The target is a DUF4258 domain-containing protein from Methanomicrobia, or possibly one domain of it. The binder, an antibody Fv, meets a largely acidic surface of strands and loops.

Target sequence: MVMIEYYKHAEDQIKERMIRKEEVEMTIKNPIEVVNGRDDRKIAHKVFDDKVLRVIYEKEDDKIIVVSAYRTNPRRYSRR

Starting antibody: VH: EVQLVESGGGLVQPGGSLRLSCAASGFTFSDKSFSWVRQAPGKGLEWVSLIRKSGATNYADSVKGRFIISRDNSKNTLYLQMNSLRAEDTAVYYCARMGFGFSMSVWGQGTTVTVSS VL: DIQLTQSPSFLSASVGDRVTITCRASQGEDTYAAWYQQKPGKAPKLLIYGTTILKSGVPSRFSGSGSGTEFKLTISSLQPEDFATYYCQQKSESYTFTFGQGTRLEIK

Computed backbone of the complex, before any changes:
């Protein structure tokens, strides 16, 4: 069972960008892709409608802390 | 159980060398970044060096060019090679495992280095 | 490099008091503060990371706050086991780390 927490600025970003915590958590749980980011972070991707939600997080054991989240264009992850 | 155990401290003359070791257990060593932090007698904490899981290293200005941090993932061991030692290097040396936000989440008990004539 | 200055450097307080320790950075960075407790003869212990997040097992009377160049550690109701030295710490963008000079908290 994974416990998900948020850095303060991540909570602020999610509110400002009209991203639901539910979508963030679905992205972490069932991503289409997970890649490595800076500072030993992970980046999970999931498609919602015609946008990709990118969730940057840190993981240690059974705990995850969300660093940031934002939407981007799916064409960055498509060959055509 | 997560553990870090430092060793290799001792008495050494100015200009000498010493190698510290930090044996790790209870977690996947290769997945973690580590720091050395020192504390002179009666003084505060001073960060010394970082080695990331990638192998990248960083040093405090006070030790740059004299100290070398390294790791051996096959032995679950972190090292600090200390060269050209000075009296001001006298301290308890702690190894620390980095955690969330590059905080120092797990600490060893420390090993004492005394640099004296 | 970032310099961190804690205030006060020394604090005398009674069990049950609310205590606040302030950490000021010489320059603003896009970074978080961490807080550590150290008792004599012992290794430091992480209390708070990410400015506000309690490490697992740390009592809820500890809390962290702040942003920019000013960060605070608050103990809402001081307990006998809380008498110790407290350090703040920050990471720079270039992966160097700085501790504050420490705040020694003693029983009144």

Numbering runs sequentially along each chain. The site includes target Y7 and I65, a loop carrying D39 and D40, and an acidic stretch from E58 to D61. Every structure and outcome here is predicted, and none has been measured. Each round mutates the baseline, the best design so far.

## Round 1: Heavy-chain G99H

Heavy-chain G99, in CDR-H3, only grazes target E60. With histidine there, predicted binding is much weaker. No reliable pose emerges, perhaps because the loop needs glycine's small size or backbone freedom.

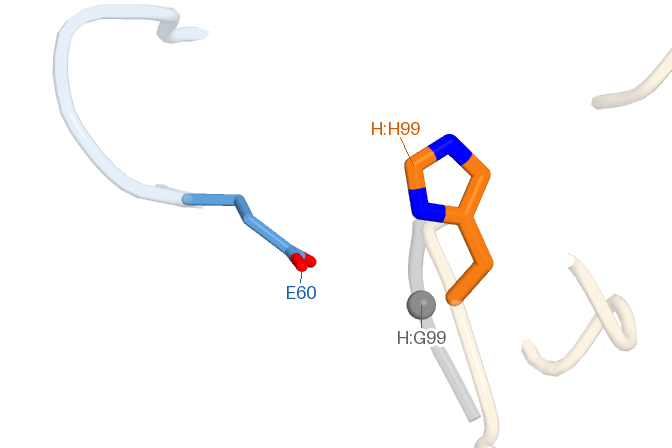
Heavy-chain G99H beside target E60, with the old side chain gray, the new one orange and target residues blue. In every panel, a dashed line is a polar contact in that particular model; the text counts only contacts that most of the models share.

## Round 2: CDR-H3 and CDR-L1

Heavy-chain R97N, G101S and F102H arrive with light-chain Y32D. Beforehand, R97 forms a salt bridge with target E60, G101's backbone hydrogen-bonds to Y7 and E58, F102 rests on D39 and D40, and Y32 contacts Y7 and H9.

The set is predicted to weaken binding. N97 and D32 find no lasting partners, S101 loses the hydrogen bond to target Y7, and H102 keeps only D39. These losses probably add up, though their shares are unknown.

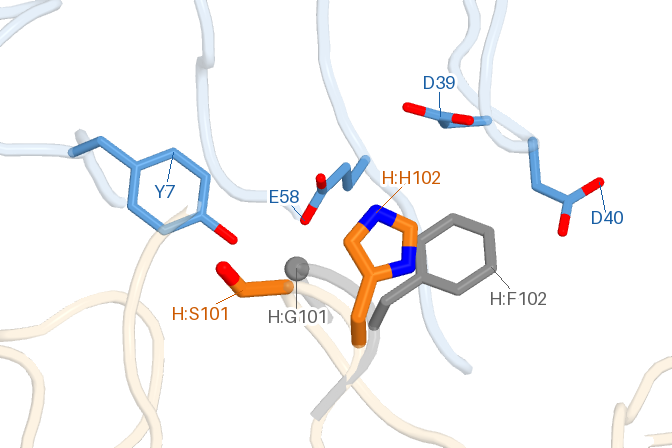
Heavy-chain G101S and F102H with target Y7, D39, D40 and E58.

## Round 3: Light-chain I53R

Light-chain I53, in CDR-L2, lies against target Y7 and I65. Arginine leaves predicted binding about the same. It preserves that packing, adds a salt bridge to target E5 and hydrogen-bonds to Y6's backbone. Repulsion from nearby target K63 may offset those gains, and I53 stays.

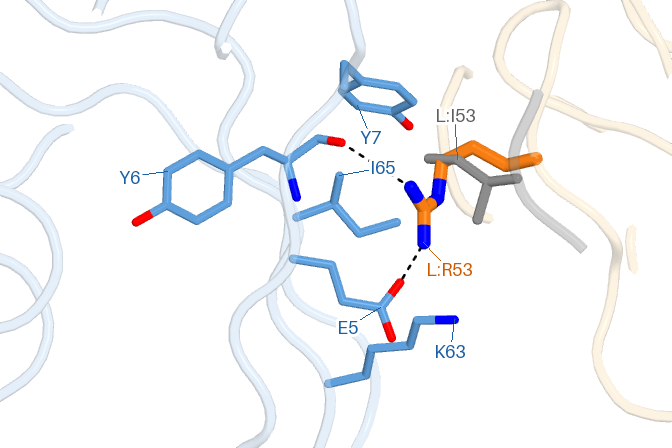
Light-chain I53R with target E5, Y6, Y7, K63 and I65.

## Round 4: Heavy-chain S105D

Heavy-chain S105, in CDR-H3, has no persistent target contact. Predicted binding is stronger with aspartate, which joins the baseline.

D105 has no persistent contact either, but the surrounding network changes. Heavy-chain K32 and R52 gain salt bridges to target D61 and D40, while heavy-chain S33 and R97 lose their links to D40 and E60. The benefit is probably indirect, perhaps through the loop's shape.

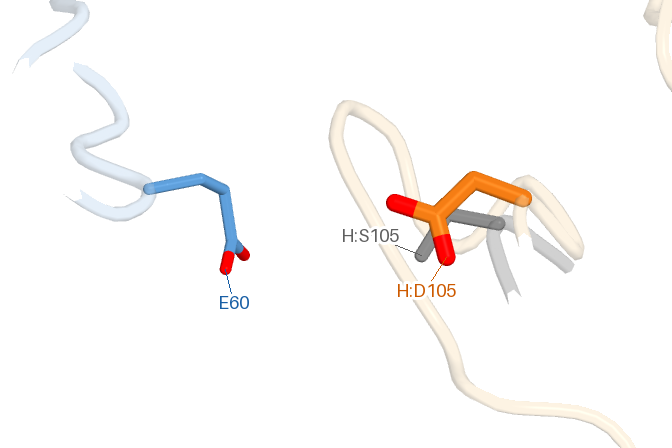
Heavy-chain S105D with target E60.

## Round 5: Light-chain Y49G

Light-chain Y49, a framework residue, hydrogen-bonds to target K63 and leans on I65. Removing its side chain is predicted to weaken binding sharply. Glycine makes neither contact, and heavy-chain F100 loses touch with target K59 and K63. The ring likely both covers I65 and supports the neighboring packing.

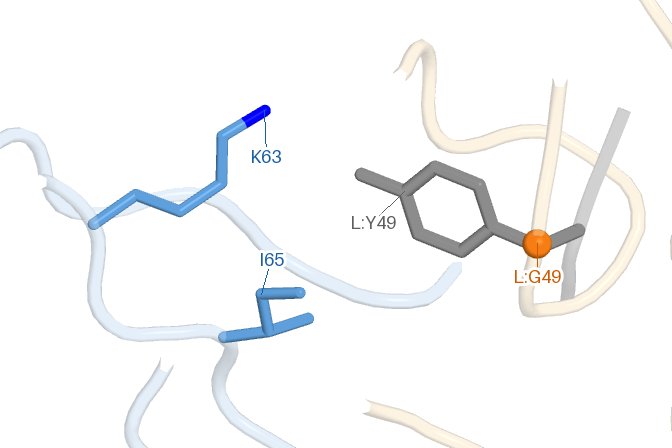
Light-chain Y49G with target K63 and I65.

## Round 6: Aromatic positions on both chains

The mutations are heavy-chain F100N and F102R, plus light-chain Y32S and Y95K. F100 nestles among target E58, K59, E60, K63 and I65. F102 and Y95 contact target D39, and Y32 meets Y7 and H9.

Predicted binding is far weaker, and the pose shifts. N100 reaches only target E58 and K59, R102 lands near the similarly charged R41, and S32 and K95 disengage. Even on an acidic surface, added positive charges apparently cannot replace these rings as a group.

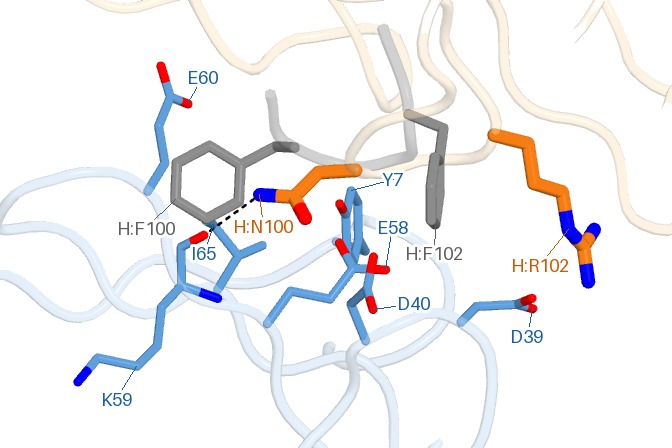
Heavy-chain F100N and F102R with target Y7, D39, D40, E58 to E60 and I65.

## Round 7: Light-chain G50D and T52I

In CDR-L2, light-chain G50 brushes target Y7 and T52 brushes K8. Introducing aspartate and isoleucine is predicted to weaken binding greatly. The model settles on no dependable pose. Crowding near target Y7 is plausible, but either mutation could be responsible.

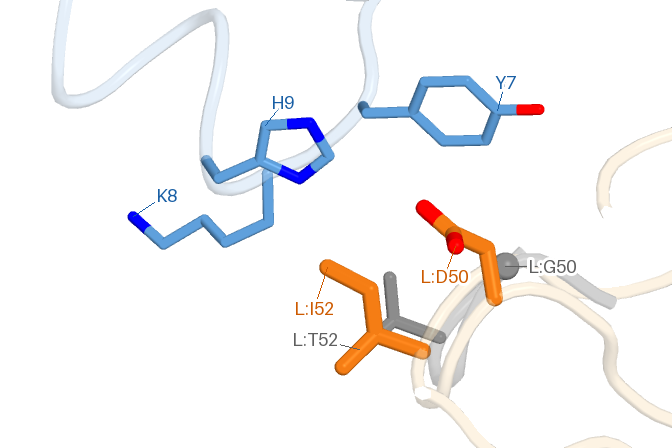
Light-chain G50D and T52I with target Y7, K8 and H9.

## Round 8: Heavy-chain K32N

Heavy-chain K32, in CDR-H1, forms salt bridges with target E60 and D61. With asparagine, predicted binding is much weaker and the pose becomes uncertain. A shorter, neutral side chain cannot make those bridges, which suggests that this acidic patch needs a positive partner.

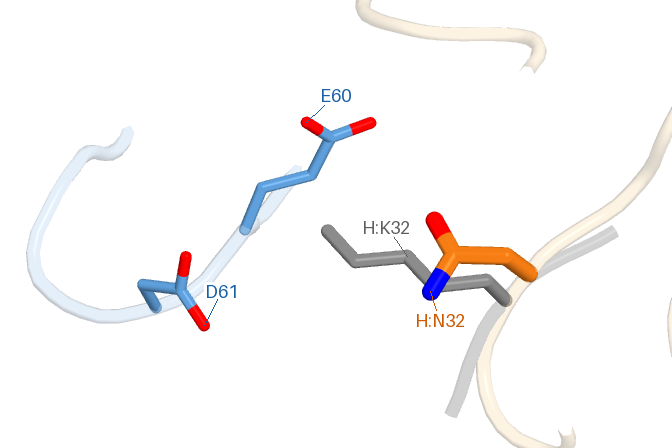
Heavy-chain K32N with target E60 and D61.

## Round 9: Spanning the interface

Heavy-chain F100W is combined with light-chain Y32R, I53T and Y95F. F100 occupies the target patch around E58 and I65, Y32 and I53 flank target Y7, and Y95 hydrogen-bonds to target D39.

Together they are predicted to weaken binding severely, leaving no trustworthy pose. Altered packing and the loss of Y95's hydroxyl could both contribute, but this round cannot separate them.

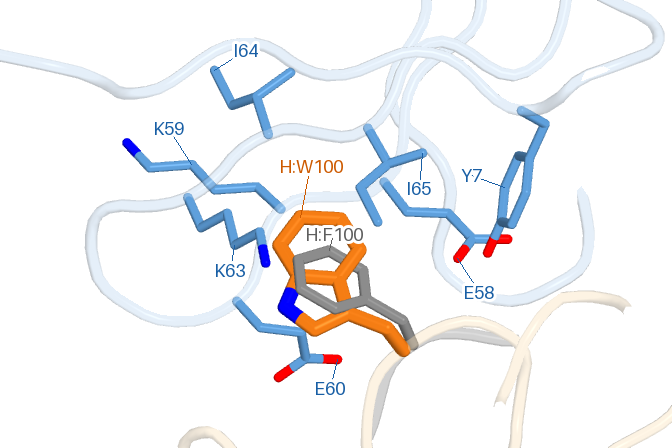
Heavy-chain F100W, with the variant laid onto the earlier pose, beside target Y7, E58 to E60 and K63 to I65.

## Round 10: Light-chain Y32F

Light-chain Y32, in CDR-L1, packs against target Y7 and H9 and hydrogen-bonds to H9. Dropping its hydroxyl is predicted to strengthen binding, so F32 is carried forward.

The ring still meets target Y7, while the H9 contacts disappear. The contacts alone don't explain the gain, though the hydroxyl may have cost more to strip of water than its bond repaid.

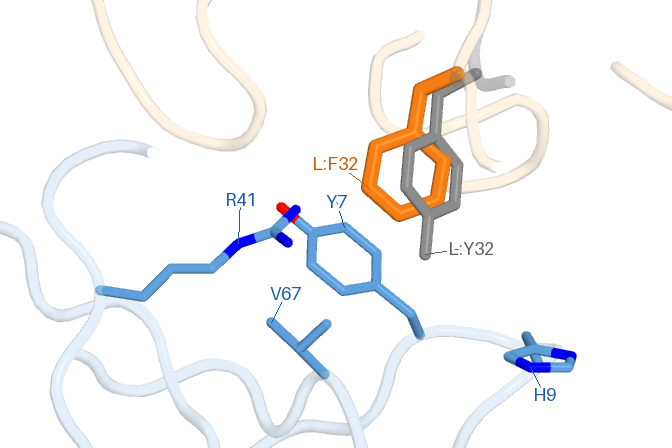
Light-chain Y32F with target Y7, H9, R41 and V67.

## Round 11: Heavy-chain F100W

This time tryptophan alone replaces heavy-chain F100, which sits among target E58 to E60, K63 and I65. Predicted binding is far weaker, with no convincing pose. The space probably fits phenylalanine too closely to admit a larger ring. This mutation could by itself account for round 9.

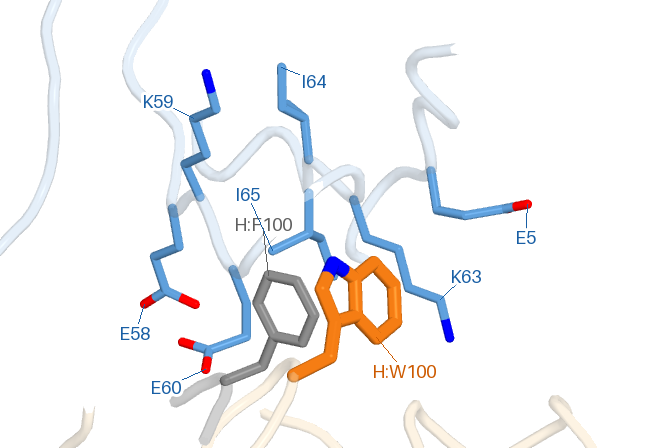
Heavy-chain F100W with target E5, E58 to E60 and K63 to I65.

## Round 12: Light-chain I53R and S92D

Light-chain I53R returns, alongside S92D in CDR-L3. I53 touches target Y7 and I65, whereas S92 has no regular partner. The pair is predicted to strengthen binding and enters the baseline.

R53 again reaches target E5 and Y6's backbone while retaining the packing, and D92 makes no stable contact. Since arginine alone was neutral earlier, the gain may depend on D92 or on the mutations adopted since.

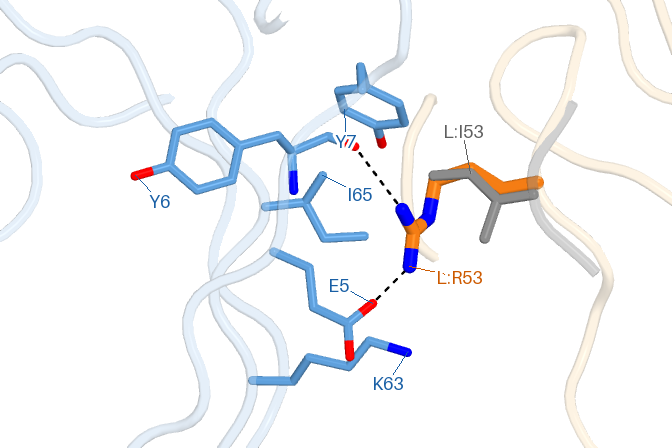
Light-chain I53R with target E5, Y6, Y7, K63 and I65.

## Round 13: Around target Y7 and E60

Heavy-chain K32L and G101A accompany light-chain Y49Q and R53G. K32 pairs with target E60 and D61, and G101's backbone bonds to Y7 and E58. Y49 and R53 cover target Y7 and I65, with R53 also bridging to E5.

Predicted binding is drastically weaker, and no clear pose remains. Losing both charges and much of the packing is the likely cause, consistent with rounds 5 and 8.

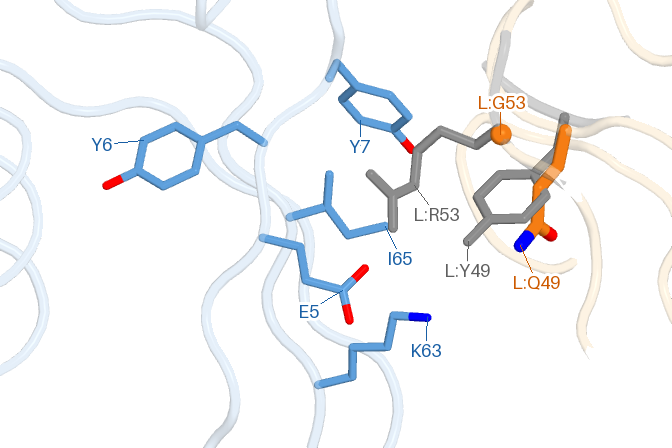
Light-chain R53G and Y49Q, with the variant laid onto the earlier pose, beside target E5, Y6, Y7, K63 and I65.

## Round 14: CDR-H1 and CDR-H3

The heavy chain takes K32R, S33N, M98I and F102W. K32 bridges to target E60 and D61, S33 skims D40, M98 has no consistent contact, and F102 rests on D39.

Predicted binding is stronger, and all four are kept. R32 retains the bridge to target E60, N33 hydrogen-bonds to D40, and I98 just reaches E60. W102 spans target D39 and D40 and hydrogen-bonds to D39's backbone. A fuller grip on that loop may explain the gain, though no mutation is tested alone.

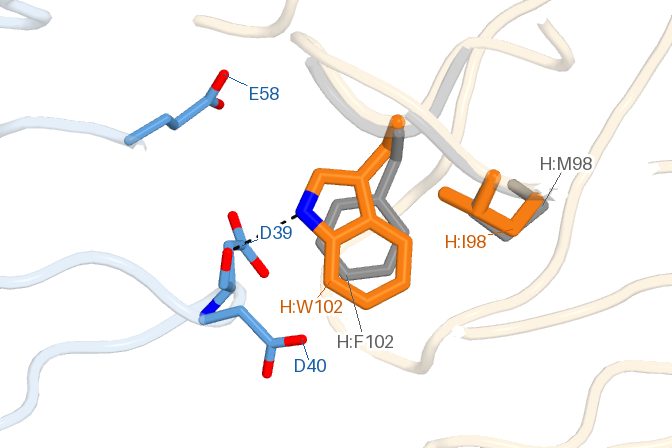
Heavy-chain F102W and M98I with target D39, D40 and E58.

## Round 15: Light-chain R53K

Light-chain R53 bridges to target E5, bonds to Y6's backbone and packs against Y7 and I65. With lysine, predicted binding is essentially unchanged. K53 reproduces those interactions, suggesting that either long, positive side chain serves. The baseline keeps arginine.

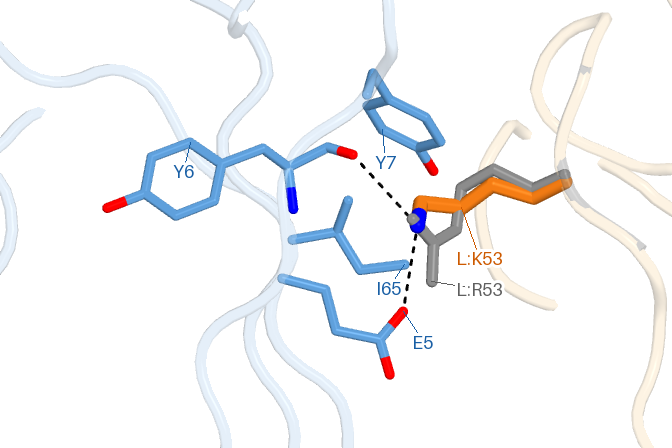
Light-chain R53K with target E5, Y6, Y7 and I65.

## What this target wants

The best design comes from round 14, and its predicted binding is much stronger than the starting antibody's. It carries heavy-chain K32R, S33N, M98I, F102W and S105D, with light-chain Y32F, I53R and S92D.

Final sequence: VH: EVQLVESGGGLVQPGGSLRLSCAASGFTFSDRNFSWVRQAPGKGLEWVSLIRKSGATNYADSVKGRFIISRDNSKNTLYLQMNSLRAEDTAVYYCARIGFGWSMDVWGQGTTVTVSS VL: DIQLTQSPSFLSASVGDRVTITCRASQGEDTFAAWYQQKPGKAPKLLIYGTTRLKSGVPSRFSGSGSGTEFKLTISSLQPEDFATYYCQQKDESYTFTFGQGTRLEIK

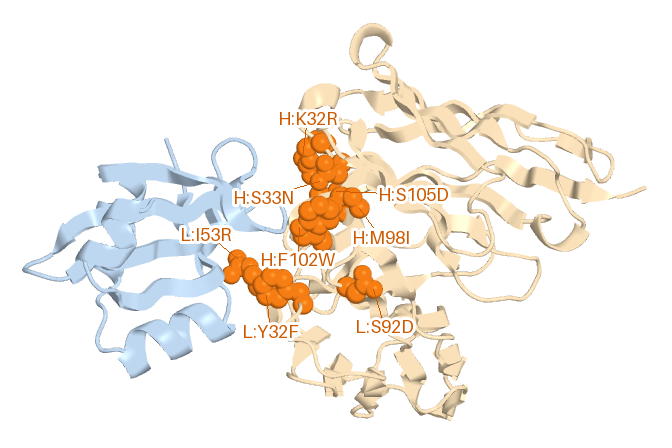
The final complex, with the target pale blue, the binder pale orange and side chains that differ from the start as orange spheres.

The predictions favor a closely fitted aromatic core: heavy-chain F100 in the patch around target E58 and I65, light-chain Y49 over Y7 and I65, and light-chain F32 against Y7. Heavy-chain G99 and G101 remain glycine, with G101 bonding through its backbone.

Around that core, the predictions favor a positive side chain at heavy-chain 32, facing target E60. Arginine and lysine do equally well at light-chain 53, facing target E5. The target's D39–D40 loop is held by heavy-chain N33, R52 and W102 and light-chain K91 and Y95, a mix of rings, hydrogen-bond donors and positive charges. Aspartate at heavy-chain 105 appears to help indirectly.

The models argue against enlarging heavy-chain G99 or F100, neutralizing heavy-chain 32, removing light-chain Y49's ring, enlarging light-chain G50 and T52 together, or trading the aromatic core wholesale for polar residues.